Mutating a helical minibinder against a Streptomyces nitroreductase

The target was a nitroreductase family protein from Streptomyces, with this sequence: MPQSTLPETLPETHRVIRSRTVLRNYAPEPIDDKLIDAMLECMLAAPTASNKQAWSFVVVREPRNVRLLRAFSPGIIGTPAFVVVACVDRRLTAGFTGEVSRKIYEISKLCVAMAVENLLLSAHALGFGGCPVSSFREEILRDLLHLPEALEPVLLVPVGRPAHEPTPSDRRDKNEVISYEVWGNRGTAEPVA

The binder began as a 63-residue miniprotein: MSRELELLREVASILQHADLSDETFDEFIDAAEKYTKMGWETGNSDLSDELEAIVQEILKKAN

The predicted pose of the binder on its target:
Amino acid sequence: MPQSTLPETLPETHRVIRSRTVLRNYAPEPIDDKLIDAMLECMLAAPTASNKQAWSFVVVREPRNVRLLRAFSPGIIGTPAFVVVACVDRRLTAGFTGEVSRKIYEISKLCVAMAVENLLLSAHALGFGGCPVSSFREEILRDLLHLPEALEPVLLVPVGRPAHEPTPSDRRDKNEVISYEVWGNRGTAEPVA
Amino acid sequence: MSRELELLREVASILQHADLSDETFDEFIDAAEKYTKMGWETGNSDLSDELEAIVQEILKKAN
């Protein structure tokens, strides 16, 4: 039986997802506030555990404030048009202690990561780009943004116009990273003992 | 809290709040960025003397 052929054209969502790449260097032109708002709406559409939405975001777009964040965040390379500071909001999952509290926090970080990916996809679809950044001086970030103790910053997302055409990242062969039914079932690799 | 972190927090506060000319702001923000990246890349906290000098120089220029 012949294998089915792939569609002649991919859905727009597939093209956006598969062509998005990291952008770390930006052209100086600002991004219109209506476009920023549209990207934030896509970000907030990400799923959360039991619809808890245990997140909070700070959007930094004034040029001096963007420069301040960049100075204390080694992972921000160029000067972006704006930065989204993505936080877990522990106030929204209060009432848990110990190991349960740790698990809820880790799940909340996953939800924040999905929100950040939606932001990056929206930015790419609009002709912009960004990068998820975890290299920042948290204590300084808290001071600059007046972050309360209950908010835990986990990612910064600089976003801007491309300064140069970005280079796609190389991807591992999916046969090296995907297993079926049990780990190691790829047709070529032995399971790890 | 390390002395390096204490000094970086002080530098950040001054750069955020002090009434600095654009030239002075640019000079000191570039220096703060350089030392933040150096400390990050090396894991080295021996930059306290350099950061202290930055703080003192900024304080002299801020009014």

The site on the target combined the nonpolar Leu68, Ala71, Phe72, Pro74, Ile140 and Leu144 with the basic Arg64, Arg67, Arg70 and Arg137 and the acidic Glu139 and Asp143. The binder met it with its first two helices. All structures and binding outcomes here were computed from models of the interface, not measured. Each round made one mutation in the template, meaning the best design so far.

The first round made Leu15Lys in the binder's first helix, where the leucine only grazed target Leu68. Predicted affinity decreased sharply, and the leucine stayed. The lysine found no lasting partner, and neighbouring binder Gln16 lost its hold on target Leu68 and Leu144. A charge beside this nonpolar patch probably disturbed the local fit.

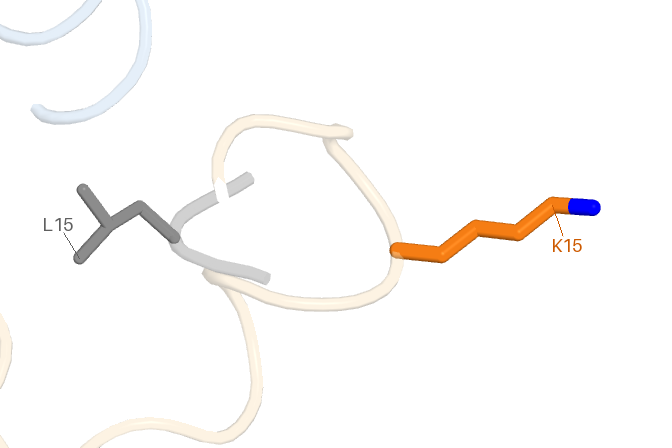
Leu15Lys, with the old binder overlaid on the new pose, the old side chain gray and the new orange; target residues, blue in other close-ups, are too distant to appear. These views use one predicted model apiece and draw its polar contacts as dashes; a bond that most other predictions lack is treated as absent in the text.

Phe25Ile, in the second helix, replaced a ring that rested against target Arg64 and Leu68. It was predicted to weaken binding greatly and was dropped. Isoleucine touched Arg64 but not Leu68, suggesting that the shorter, branched side chain could not span the two.

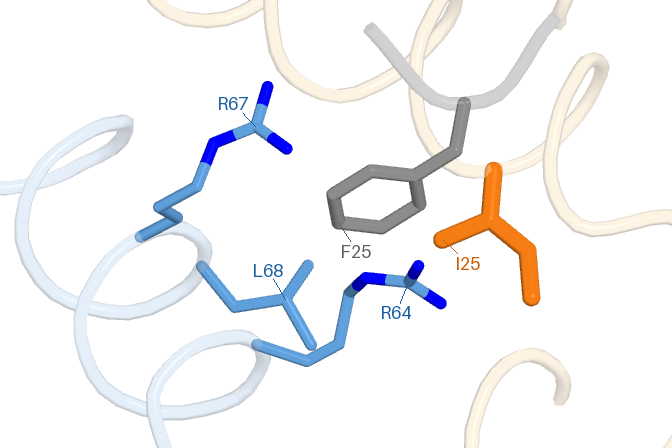
Phe25Ile beside target Arg64, Arg67 and Leu68.

Next came Gln16Phe. The glutamine lay against target Leu68 and Leu144 and hydrogen-bonded to the Leu144 backbone. A large decrease in predicted affinity left the template unchanged. Phenylalanine touched both leucines, plus target Asn65 and Leu145, but could not make the hydrogen bond, and binder Asp30 and Glu33 lost their salt bridges to target Arg67. Extra nonpolar contact apparently could not replace a directional anchor.

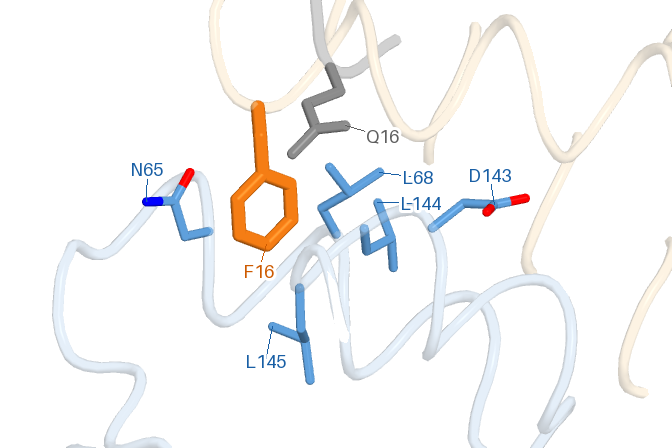
Gln16Phe among target Asn65, Leu68, Asp143, Leu144 and Leu145.

Phe25Glu put an acid in place of the ring lying on target Arg64 and Leu68. The mutation was predicted to weaken binding and was not kept. Glutamate formed a salt bridge with Arg64, but binder Asp22 lost its own, and position 25 no longer reached Leu68. The binder seemed to have swapped one ion pair for another while giving up nonpolar packing.

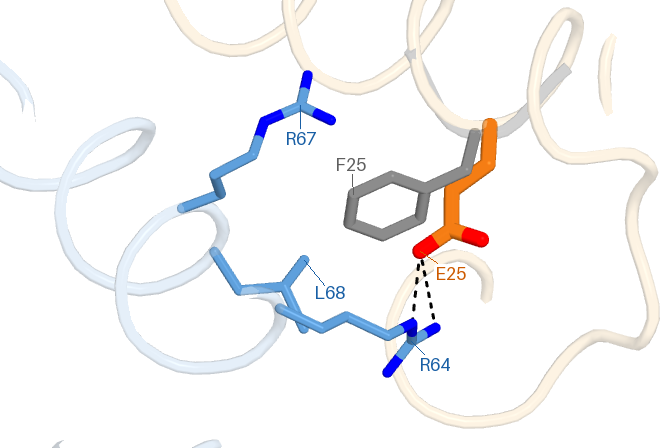
Phe25Glu with target Arg64, Arg67 and Leu68.

Arg9Ile removed a first-helix side chain that formed a salt bridge with target Asp143. Predicted affinity hardly moved, and the template kept arginine. Isoleucine settled against target Ile140 and Asp143, while binder Ala12 reached target Leu144, so new packing may have offset the lost charge pair.

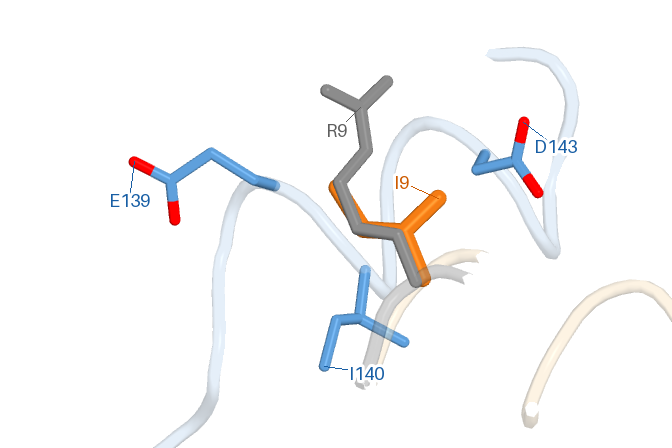
Arg9Ile near target Glu139, Ile140 and Asp143.

Lys37Glu reversed the charge of a second-helix residue that leaned on target Pro74. Binding was predicted to weaken greatly, so lysine remained. The glutamate made no stable contact, and binder Glu33 and Trp40 lost contact with target Arg67 and Arg137, respectively. New salt bridges formed elsewhere, and the contacts did not clearly explain so large a loss.

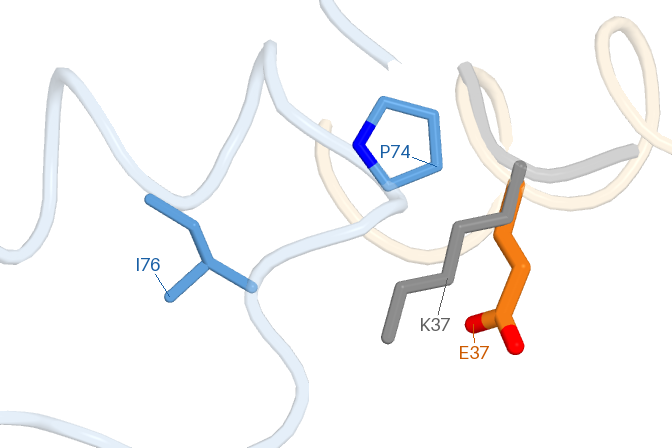
Lys37Glu near target Pro74 and Ile76.

Arg9Lys exchanged the binder's partner for target Asp143 for another basic residue. Predicted binding was essentially unchanged, as was the template. Lysine preserved the salt bridge and also lay against target Ile140. Position 9 thus appeared tolerant, accepting either a positive charge or a nonpolar group.

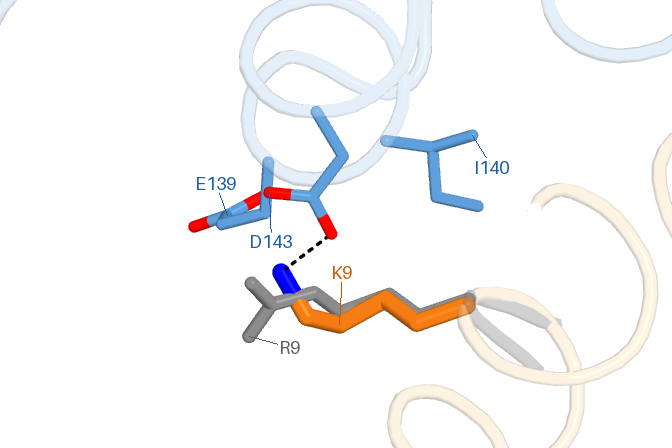
Arg9Lys with target Glu139, Ile140 and Asp143.

Phe25Met substituted a flexible nonpolar chain for the ring contacting target Arg64 and Leu68. Predicted affinity decreased, and the mutation was discarded. Like isoleucine and glutamate, methionine retained Arg64 and lost Leu68. Being nonpolar was evidently insufficient, and the breadth of the ring probably mattered.

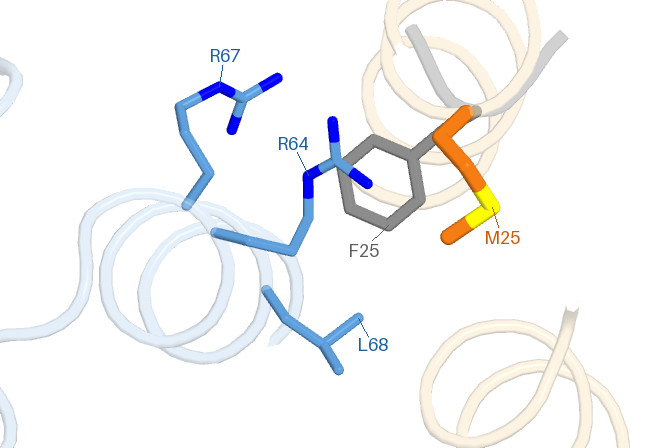
Phe25Met alongside target Arg64, Arg67 and Leu68.

Val11Ile enlarged a first-helix residue that only brushed target Phe72. This was predicted to strengthen binding, and Ile11 entered the template. Isoleucine also made only glancing contact with Phe72, and nothing changed elsewhere, so the contacts did not explain the gain. Isoleucine's greater preference for helices was one possible contributor.

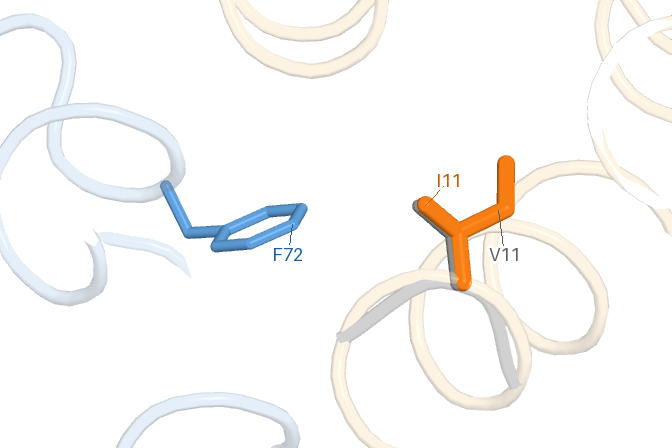
Val11Ile near target Phe72.

On the new template, Phe25Trp changed the ring that sat against target Arg64 and Leu68. Predicted affinity held steady, and phenylalanine was retained. Tryptophan kept both contacts and added target Arg67. Unlike the three nonaromatic replacements, it reached Leu68, supporting the idea that this position needed a broad aromatic face.

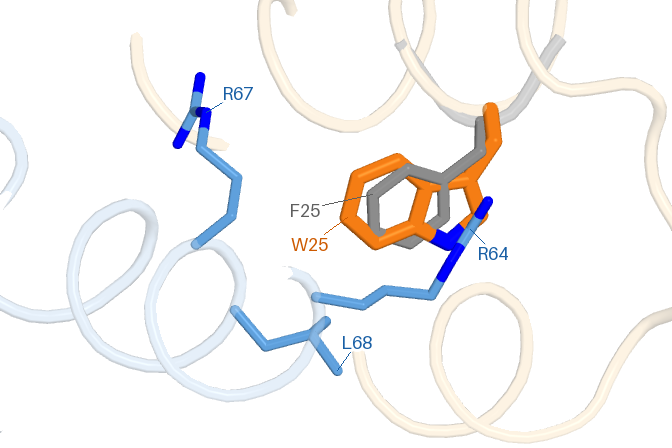
Phe25Trp beside target Arg64, Arg67 and Leu68.

Ile29Val shortened a second-helix side chain nestled against target Arg67, Leu68 and Ala71. There was little change in predicted binding, and the template stood. Valine lost Ala71, while binder Leu15 gained contact with target Leu68 and binder Ser21 made a backbone hydrogen bond to target Arg64, perhaps in compensation.

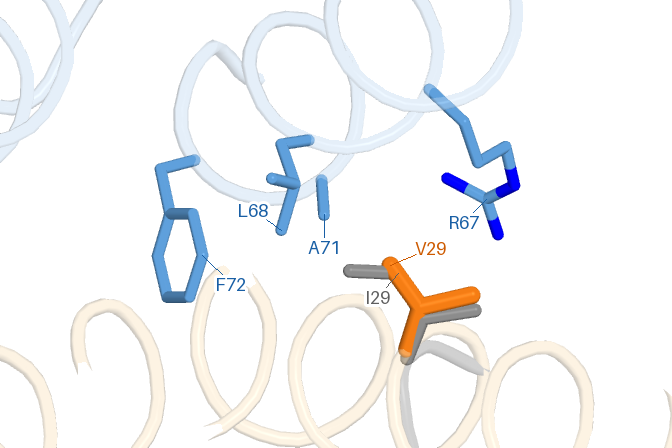
Ile29Val with target Arg67, Leu68, Ala71 and Phe72.

Ile29Ala cut the same side chain, with its contacts to target Arg67, Leu68 and Ala71, down to a methyl group. Predicted affinity stayed about level, and isoleucine remained. Alanine touched only Arg67, and the contacts from binder Leu15 and Ser21 appeared again. Despite its central location, Ile29 seemed to supply little that was irreplaceable.

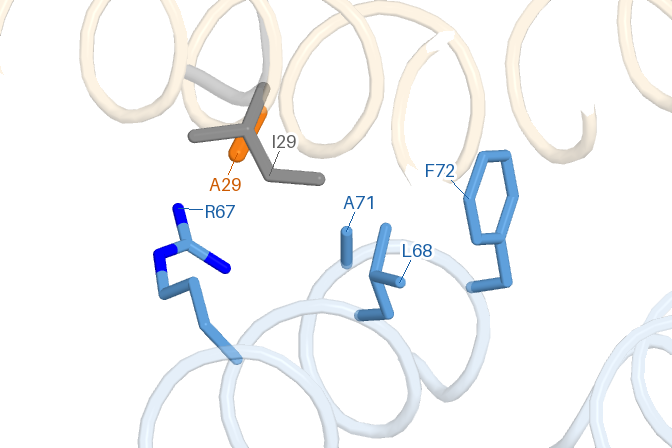
Ile29Ala facing target Arg67, Leu68, Ala71 and Phe72.

Ile29Tyr placed a large ring where isoleucine met target Arg67, Leu68 and Ala71. It was predicted to weaken binding and was set aside. Tyrosine hydrogen-bonded to target Arg70 and the Arg67 backbone, but both it and binder Phe25 lost Leu68, and binder Asp30 and Glu33 lost their bridges to Arg67. The position tolerated shrinking, whereas added bulk probably displaced its neighbours.

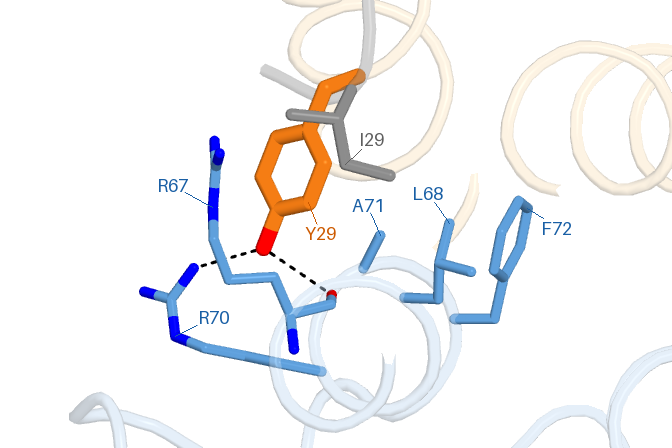
Ile29Tyr among target Arg67, Leu68, Arg70, Ala71 and Phe72.

Glu33Leu removed a second-helix acid that paired with target Arg67 and Arg70 and touched Ala71. Predicted affinity decreased, so the template kept glutamate. Leucine held only Ala71, and binder Asp30 also lost its bridge to Arg67, although binder Asp26 gained one. These arginines likely favored a negative charge at position 33.

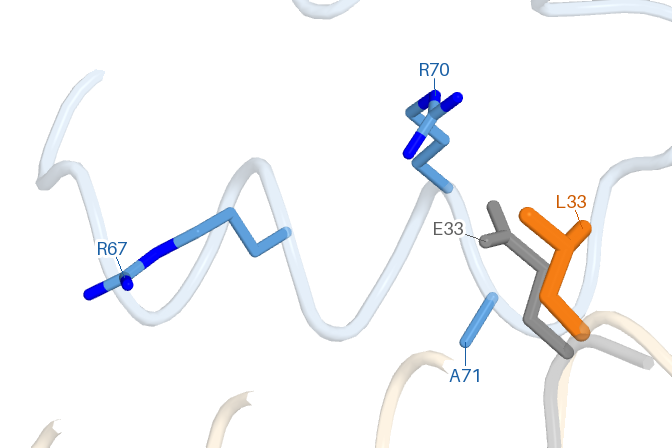
Glu33Leu near target Arg67, Arg70 and Ala71.

Gly39Asp added a side chain in the second helix, where glycine had scarcely reached target Arg137. Predicted affinity increased, and Asp39 joined the template. The aspartate formed a salt bridge with Arg137, binder Thr36 gained packing against that arginine, and binder Arg9 reached target Glu139. The likely benefit was a new charge pair that cost no existing contact, and replacing glycine may also have steadied the helix.

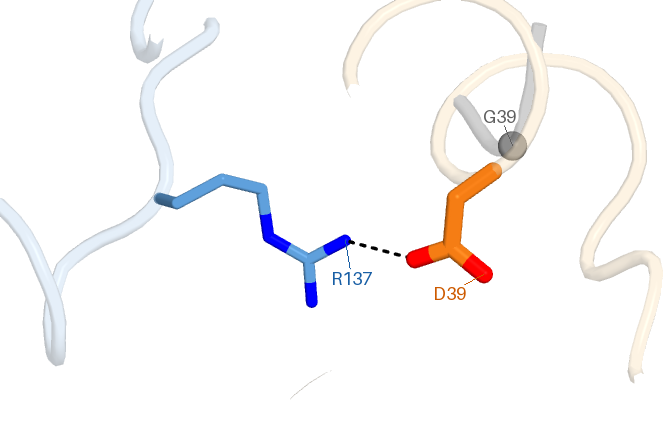
Gly39Asp beside target Arg137.

The best design carried Val11Ile and Gly39Asp, and was predicted to bind much more strongly than the starting one: MSRELELLREIASILQHADLSDETFDEFIDAAEKYTKMDWETGNSDLSDELEAIVQEILKKAN

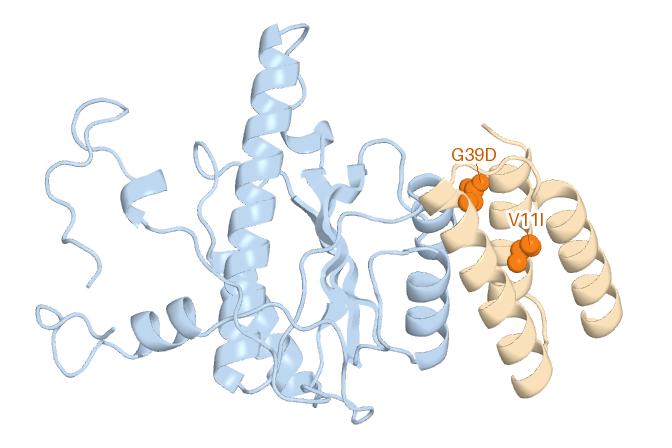
The final complex, with the target pale blue, the binder pale orange, and the side chains of binder Ile11 and Asp39 as orange spheres.

Against this target, the predictions favored a binder with an aromatic ring at position 25 spanning target Arg64 and Leu68, glutamine at 16 bonding to the target Leu144 backbone, glutamate at 33 for target Arg67 and Arg70, and aspartate at 39 for target Arg137. They preferred isoleucine to valine at 11, and accepted arginine, lysine or isoleucine at 9 and small to medium nonpolar residues at 29. Binder Leu5, Ala12, Ala32, Thr36 and Trp40 supplied further packing, and Asp22 and Asp30 further salt bridges, but none of these was tested by mutation. The predictions disfavored lysine at 15, phenylalanine at 16, nonaromatic residues at 25, tyrosine at 29, leucine at 33 and glutamate at 37. In general, they favored adding contacts only where the existing packing on target Leu68 and the salt bridges to target Arg67 survived.